# Side-chain requirements of a minibinder against a YdhG-like protein

The site considered here, on a YdhG-like domain-containing protein from Bacteroidota, asks for two kinds of chemistry at once. Its aromatic and methionine side chains offer nonpolar surface to cover, while a neighboring loop rich in glycine and lysine presents backbone polar groups and positive charge. A binder has to bury the first without leaving the second short of partners.

Target sequence: MGKKGAMPIFETVDDYIANQSEEAQGVLQELRAIIKEAVPDALELPNYKVPSFTLIRETKPEQQIMIAAYAKFISFYPFPAVVEQFEDELKDYKHGKGSVSFPFNKPLPKELIIKMIQFRKDEISNLN

Starting design, a 69-residue minibinder: GYEDMTESETKTAFSIMIRQDYPELKKLKTKEDQLKWFLKNYKGDEKKLIERNPKILLDLLEETFFKNQ

Modelled complex:
């Protein structure tokens, strides 16, 4: 049964989360709640097999922030300019050019995450 | 550090990365040029998997940037 390309499809963010480990589910729900606190009308959609969050209505799918669960951490994808802006605050977190990794054994930095989301929302607003 | 990711997790992460983090890729004409560029410019340790099996990234680049016909 090793067929290439067969991957789970989810229809809602609830379904995505329900299919993750119990540990990941808790952290994903917490991160989702932080996103909703920062942008109460954020729209939740599947994108590239992970949850995406539209921060400003009628903006393009390629502008959406995303989150993903992996076996040992959650990744948050706020785009490169956000990671650059908050580089000093992110020094204690593994991060890539446009991603931040949150290990399961460390509390989410809620206030930092809210600032990053609000910065990305302003950035999207200036792009459109 | 973080532990090694599975091949499936790596594909998901790279699929997001090549779409969002490296806009330079869409300016290159072939997936082979994109692969060369990515390996030169990407600094993550995960690139060792791609170096040993470049088909992983080539397939993602084809899917992302090059439509059939």
């Amino acid at each position: 049964m090793g067929k290439k390309g067969a991957m789970p499809i989810f229809e809602t963010v609830d379904d995505y989360i329900a299919n993750q480990s119990e540990e990941a589910q808790g952290v994903l729900q917490e991160l989702r709640a932080i996103i909703k606190e920062a942008v109460p009308d954020a729209l939740e959609l599947p994108n590239y097999k992970v949850p995406s969050f539209t921060l400003i209505r009628e903006t393009k799918p390629e502008q959406q922030i995303m989150i993903a669960a992996y076996a040992k951490f959650i990744s948050f994808y706020p785009f490169p300019a956000v990671v650059e802006q908050f580089e000093d605050e992110l020094k204690d977190y593994k991060h890539g050019k446009g991603s931040v990794s949150f290990p399961f054994n460390k509390p989410l930095p809620k206030e930092l995450i809210i600032k990053m989301i609000q910065f990305r929302k302003d950035e999207i607003s200036n792009l459109n | 550090g973080y532990e090694d990711m599975t091949e499936s997790e790596t594909k998901t992460a790279f699929s997001i990365m090549i779409r969002q983090d490296y806009p330079e890729l869409k300016k290159l004409k072939t997936k082979e040029d994109q692969l060369k560029w990515f390996l030169k410019n990407y600094k993550g340790d995960e690139k060792k998997l791609i170096e040993r099996n470049p088909k992983i990234l080539l397939d993602l680049l084809e899917e992302t940037f090059f439509k059939n016909q």

All structures and changes in binding described here come from prediction, with none measured.

The starting design engages mainly through its N-terminal loop and helix 1. Each candidate is made from the working design, the best one up to that point, and is compared with it. Target residues are identified as such, and all others belong to the binder.

## A13N/E46Q

The A13N/E46Q candidate comes out behind in the prediction. Ala13 in helix 1 only grazes target Tyr70 and Tyr77, and Glu46 in helix 3 has no consistent partner. The mutant cannot be placed reliably. A polar amide may fit poorly beside those rings, but the two mutations are not separated.

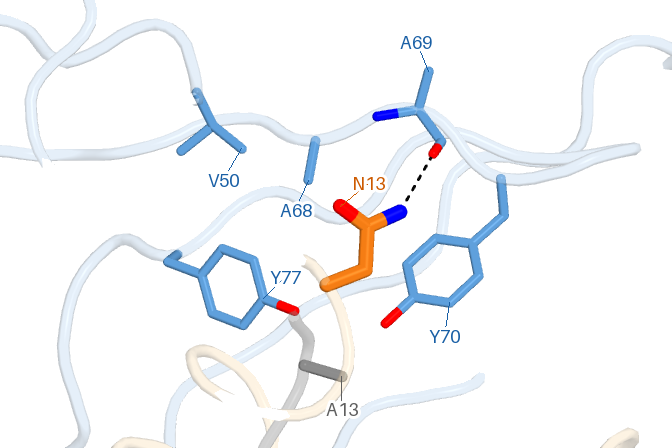
A13N is shown with the old side chain in gray, the new one in orange, and target Val50, Ala68, Ala69, Tyr70 and Tyr77 in blue. The close-ups each come from a single predicted structure, whose polar contacts are dashed; a bond that most other predictions lack is treated as absent in the text.

## Y2H/D21Q

With Y2H/D21Q, predicted affinity decreases. Tyr2, in the N-terminal loop, lies against target Phe73, Lys94 and Pro103; histidine keeps only the first and hydrogen-bonds to target Ser101. In helix 1, Gln21 lacks the hydrogen bonds that Asp21 makes to target Lys97 and Gly98. The binder shifts and Gln20 picks up the latter bond, apparently without offsetting the losses.

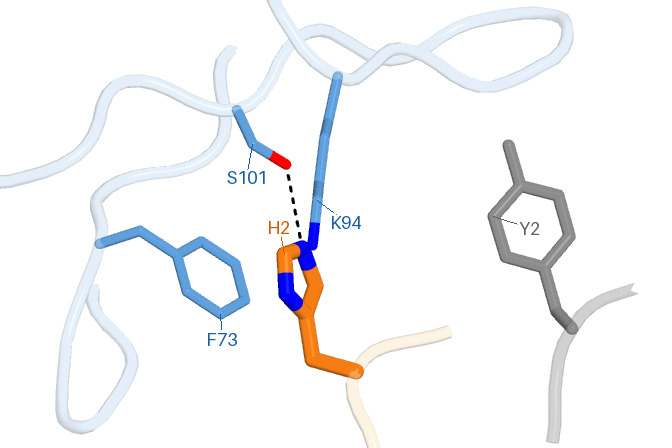
Y2H is shown near target Phe73, Lys94 and Ser101, with the old binder overlaid on the new pose.

## E9V

E9V is expected to hurt greatly. Glu9 in helix 1 rests on target Tyr70 and hydrogen-bonds to the backbone of target Ala71, whereas the mutant has no dependable binding mode. Valine is short, cannot form that bond and is less suited to a helix, any of which may contribute.

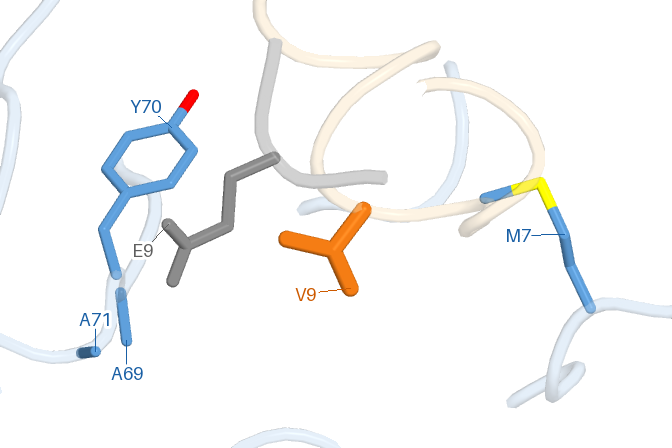
E9V is overlaid on the earlier pose, near target Met7, Tyr70 and Ala71.

## I16A/R19I

I16A/R19I, in helix 1, is computed to be unfavorable. Ile16 covers target Val50, Met66 and Tyr77, but alanine reaches only the tyrosine. Ile19 keeps the contact of Arg19 with target Tyr48 and adds target Glu62 and Met66 as the binder moves. Lost nonpolar burial at position 16 may outweigh these gains, although neither mutation is tried alone.

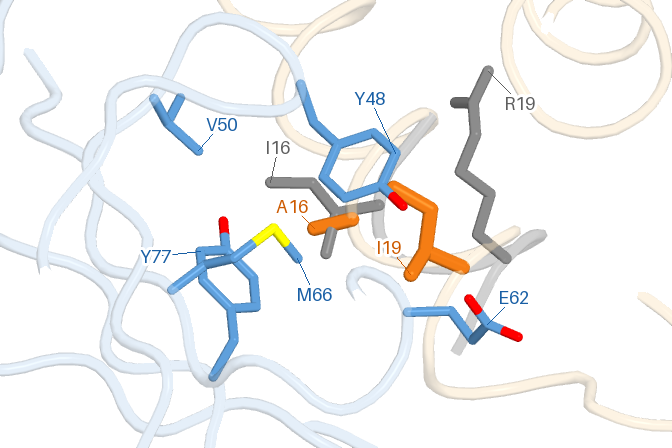
I16A/R19I is shown with target Tyr48, Val50, Glu62, Met66 and Tyr77.

## Y2D/E9I

Predicted affinity decreases sharply with Y2D/E9I. No credible complex emerges once the Tyr2 ring on target Phe73 and the Glu9 bond to target Ala71 are both removed. The result echoes E9V, another branched nonpolar replacement, and leaves the share of Asp2 unknown.

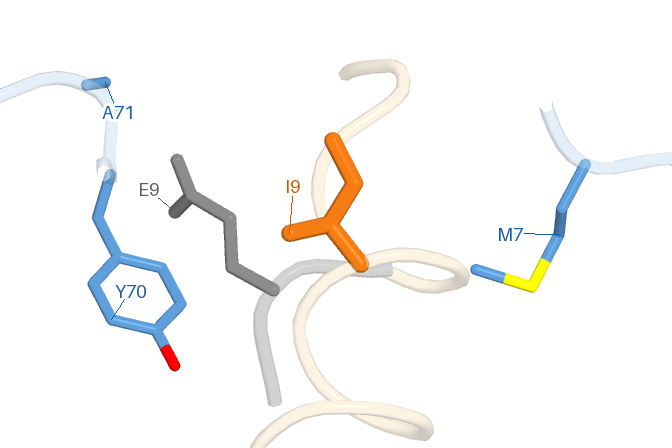
E9I is overlaid on the earlier pose, near target Met7, Tyr70 and Ala71.

## D59F

D59F comes out ahead in the prediction and is carried forward. Neither aspartate nor phenylalanine at this helix 4 position keeps contact with the target, so the effect is presumably indirect. The binder repositions: Asp4 forms a salt bridge with target Lys72, Ala13 meets target Tyr70 and Asp45 meets target Lys94, while Asp21 loses its packing against target Lys97.

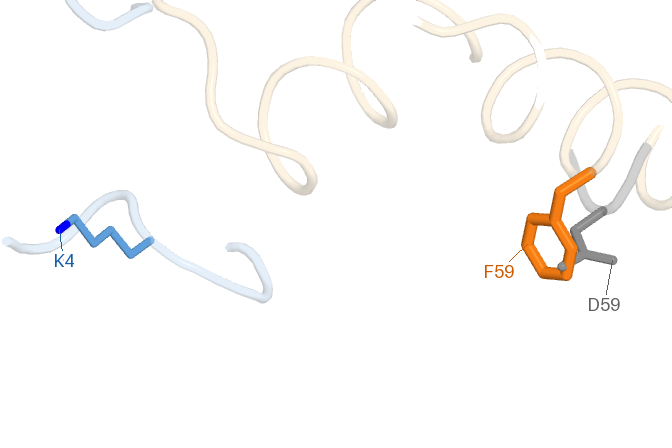
D59F is shown with target Lys4.

## E9Y/Q20F

The helix 1 pair E9Y/Q20F is computed to be strongly unfavorable. Aromatic rings replace Glu9, bonded to target Ala71, and Gln20, which lies on target Phe79, and the binder's placement becomes uncertain. Losing glutamate could again be the cause, so phenylalanine at position 20 cannot be judged separately.

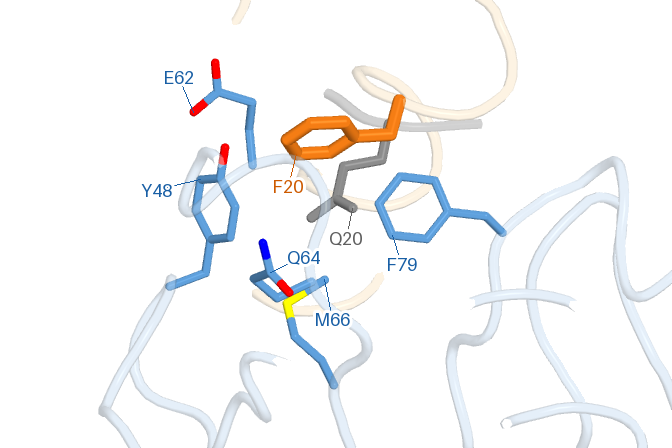
Q20F is overlaid on the earlier pose, near target Gln64, Met66 and Phe79.

## D45Y

Predicted affinity increases with D45Y, which joins the working design. Asp45 in helix 3 touches only target Lys94. Tyrosine keeps that contact, extends over target Gly96 and hydrogen-bonds to target Ser99. Glycine leaves the backbone accessible to a flat ring, which probably explains the fit. In the accompanying shift, Gln20 takes over from Asp21 in bonding to the backbone of target Gly98.

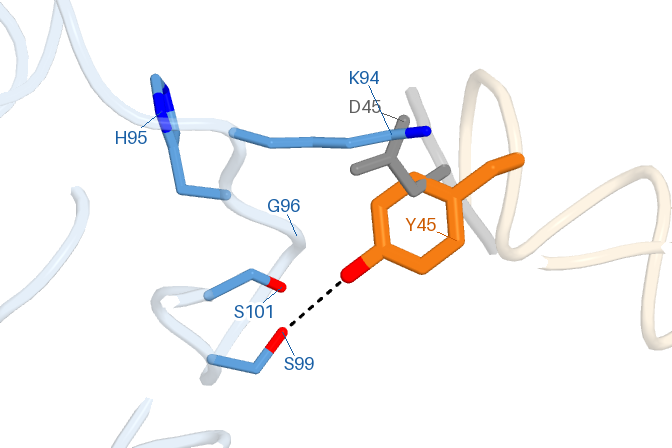
D45Y is shown with target Lys94, His95, Gly96, Ser99 and Ser101.

## K11A/N41L

K11A/N41L comes out far behind in the prediction. Lys11 in helix 1 and Asn41 in helix 2 merely brush target Lys49 and Lys97, respectively, yet the mutant has no well-defined position on the target. Such marginal contacts do not explain so large a loss.

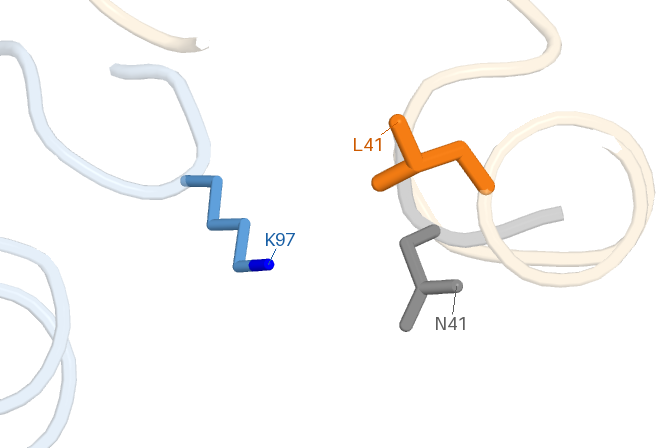
N41L is shown with target Lys97.

## Y2V/D21R

Y2V/D21R is expected to hurt severely. In the working design, Tyr2 contacts target Phe73 and Lys94 and hydrogen-bonds to target Ser101, while Asp21 forms a salt bridge with target Lys97. The mutant yields no reliable complex. Lost aromatic packing and a positive charge facing lysine are both plausible causes.

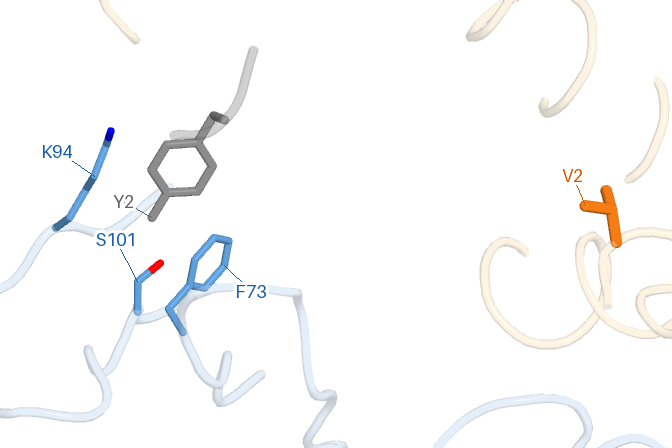
Y2V is overlaid on the earlier pose, near target Phe73, Lys94 and Ser101.

## A13M/E46D

Predicted affinity decreases for A13M/E46D. Met13 adds target Phe73 to the contact that alanine makes with target Tyr70. Glu46 by now rests on target Gly96 and hydrogen-bonds to target Ser99 and the backbone of target Lys97. Asp46 holds none of these, and Tyr45 also loses its bond to that serine. Aspartate may simply be too short, though Met13 could contribute.

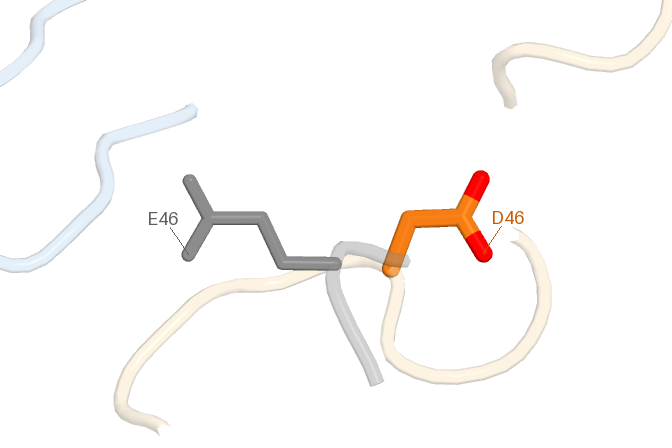
E46D is shown with the old binder overlaid on the new pose and no target residue close enough to draw.

## E46K

E46K is computed to be highly unfavorable. Lysine retains none of the glutamate's contacts with target Gly96, Lys97 and Ser99. The binder shifts, breaking the Glu9 bond to target Ala71 and the Asp21 salt bridge. Lysine's ammonium group cannot accept hydrogen bonds and may be repelled by target Lys97. Taken with the aspartate variant, this suggests a need for both an acceptor and sufficient reach.

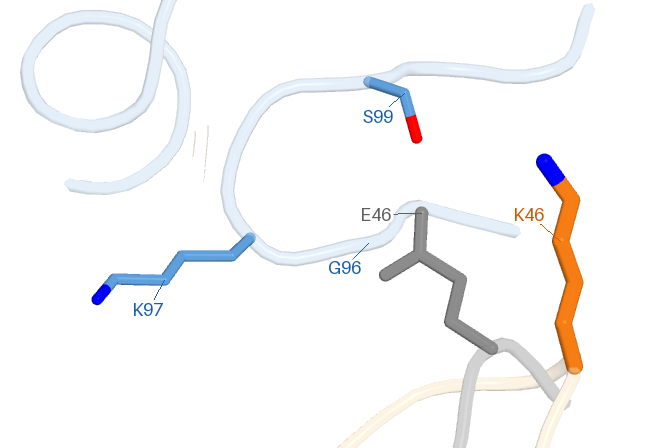
E46K is shown with target Gly96, Lys97 and Ser99.

## S15E/Y45D

In the prediction, S15E/Y45D comes out behind. Ser15 in helix 1 has no lasting contact, and Glu15 scarcely reaches target Lys49. Restoring Asp45 keeps target Lys94 but gives up target Gly96 and Ser99, and Gln20 loses its backbone partner as the binder moves. Because D45Y alone is favorable, its reversal is the likelier cause.

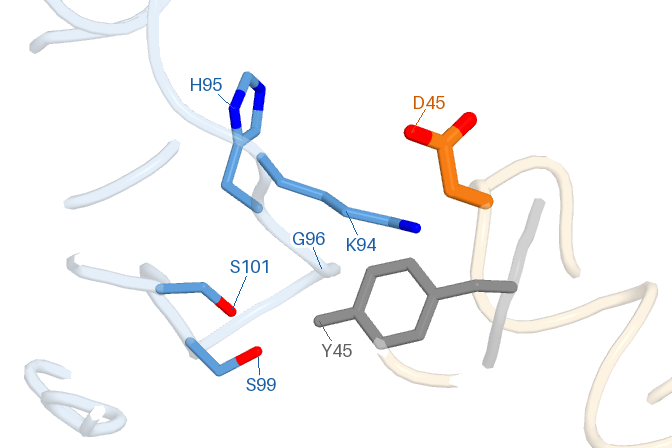
Y45D is shown with target Lys94, His95, Gly96, Ser99 and Ser101.

## S15T/I16P

S15T/I16P is expected to help, and both mutations enter the working design. Unlike serine, Thr15 rests against target Lys49. Pro16 keeps target Met66 and Tyr77 but releases target Val50. Nearby, Thr12 meets target Tyr70 and the Ala13 backbone hydrogen-bonds to it, while Tyr45 gains a bond to the backbone of target Gly96. Proline usually disrupts helices, but here it may let helix 1 settle closer. The credit cannot be assigned to either mutation alone.

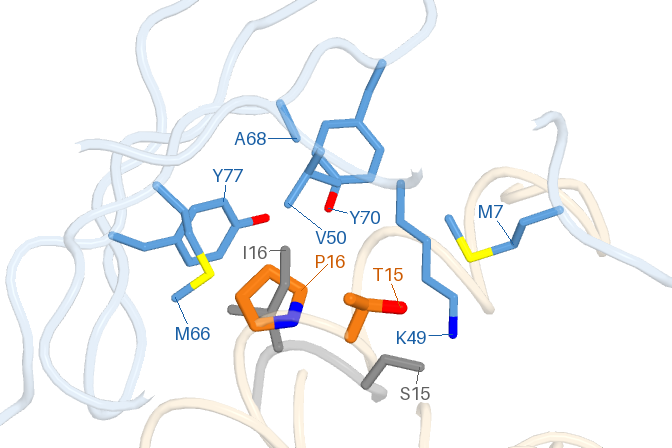
S15T/I16P is shown with target Lys49, Val50, Met66, Tyr70 and Tyr77.

## M5F

M5F leaves predicted affinity essentially unchanged and is not retained. Met5, in the N-terminal loop, touches target Tyr70, and phenylalanine also reaches target Phe73. However, Tyr2 loses that same ring, and Thr15 and Tyr45 give up contacts too, so gains and losses may cancel.

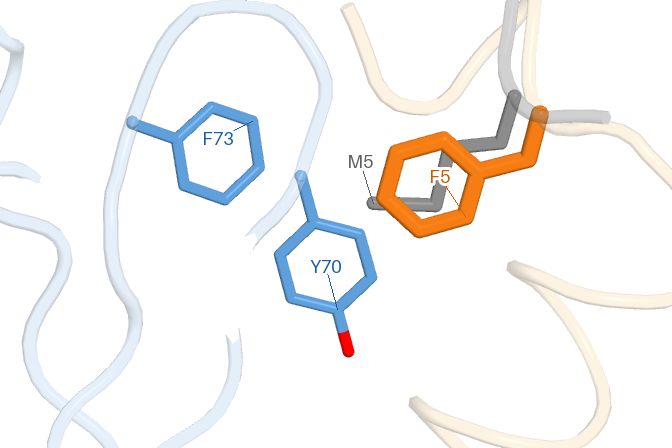
M5F is shown with target Tyr70 and Phe73.

## M5F/S8N

M5F/S8N comes out about level in the prediction, and the working design stands. Phe5 again spans target Tyr70 and Phe73. In helix 1, Ser8 has no regular partner and Asn8 only skims target Met7. Comparison with M5F alone suggests that asparagine adds little.

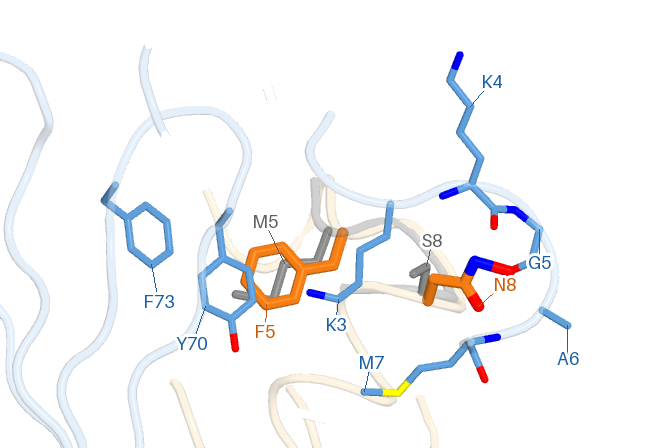
M5F/S8N is shown with target Met7, Tyr70 and Phe73 among the residues drawn.

## S8K/Q20G

With S8K/Q20G, predicted affinity decreases steeply. Gln20 lies on target Phe79 and Gly98 and hydrogen-bonds to the latter's backbone, whereas the mutant cannot be positioned with confidence. Glycine removes that side chain and may loosen helix 1. Ser8 has no steady contact to lose, but a penalty from the charge of Lys8 remains possible.

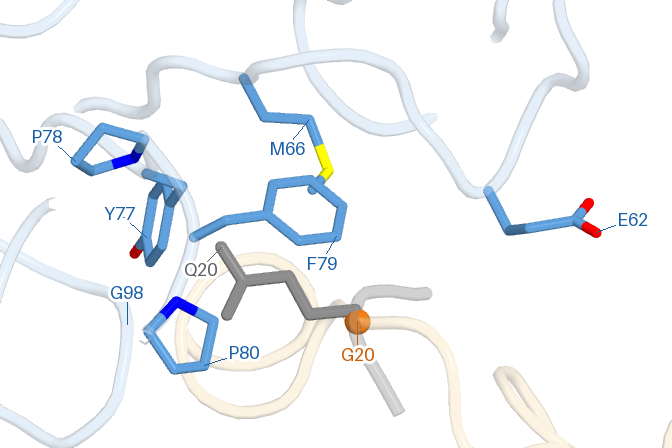
Q20G is overlaid on the earlier pose, near target Met66, Phe79 and Gly98.

## E9W/Y45S

E9W/Y45S is computed to be very unfavorable. It removes both the glutamate bonded to target Ala71 and the ring that runs along target Lys94, His95 and Gly96, and no convincing binding mode remains. Earlier candidates suggest that each loss is costly, though their shares are unresolved.

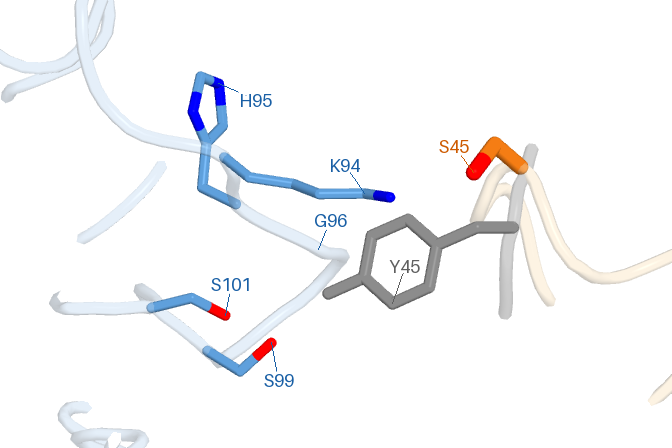
Y45S is overlaid on the earlier pose, near target Lys94, His95, Gly96 and Ser99.

## Y45I

Y45I is expected to hurt. Tyr45 covers target Lys94, His95 and Gly96 and hydrogen-bonds to that glycine's backbone and to target Ser99, while isoleucine makes no persistent contact. Tyr2 and Thr15 also lose packing. Nonpolar bulk alone therefore seems a poor substitute for a flat ring bearing a hydroxyl.

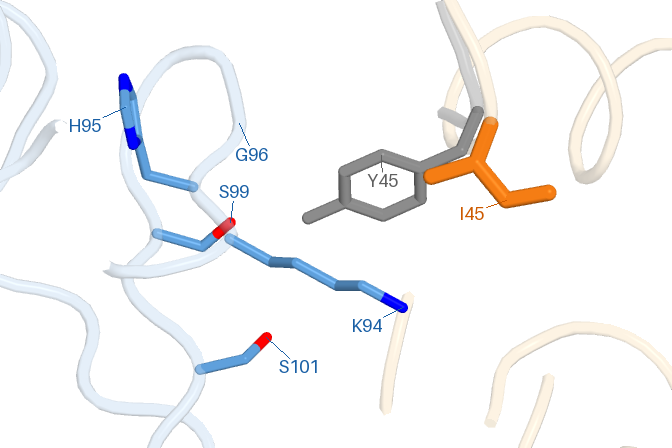
Y45I is shown with target Lys94, His95, Gly96, Ser99 and Ser101.

## The combined design, S15T/I16P/D45Y/D59F

The best design overall carries S15T/I16P/D45Y/D59F. It comes out far ahead of the starting design in the prediction, and its interface is modelled with confidence.

Final sequence: GYEDMTESETKTAFTPMIRQDYPELKKLKTKEDQLKWFLKNYKGYEKKLIERNPKILLFLLEETFFKNQ

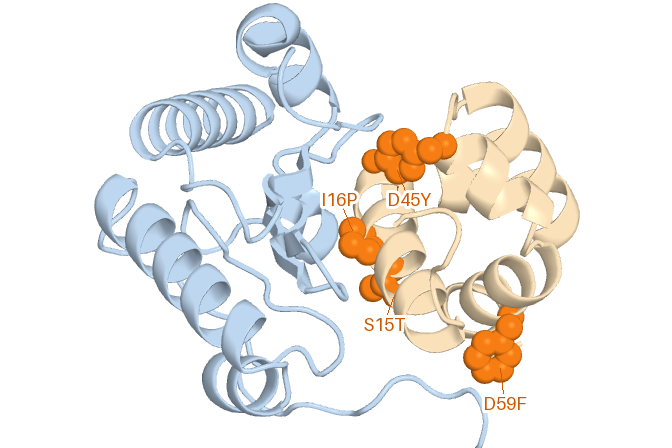
The whole final complex is shown with the target in pale blue, the binder in pale orange, and side chains that differ from the start as orange spheres.

## What this target wants from a binder

Along the target loop from Lys94 to Ser99, the predictions favor side chains that reach its polar groups. Tyr45 supplies a ring and a hydroxyl, and Glu46 a long acceptor; single mutations support both. Gln20 bonds to the loop's backbone and Asp21 pairs with target Lys97, although the evidence for these comes only from double mutations.

On the aromatic and nonpolar surface, the predictions favor Glu9, lying on target Tyr70 and bonded to the backbone of target Ala71. Double mutations also point to tyrosine at position 2 against target Phe73, a small residue at position 13, and Thr15 together with Pro16 against target Lys49, Met66 and Tyr77. Position 5 accepts methionine or phenylalanine, and Phe59 is expected to help from outside the interface.

The predictions argue against nonpolar or aromatic replacements for Glu9, a positive or shortened side chain at position 46, and loss of the tyrosine at position 45. With less certainty about the individual mutations, they also argue against glycine at position 20, arginine at position 21 and the K11A/N41L pair. An added contact is not expected to help by itself when existing ones are lost in exchange.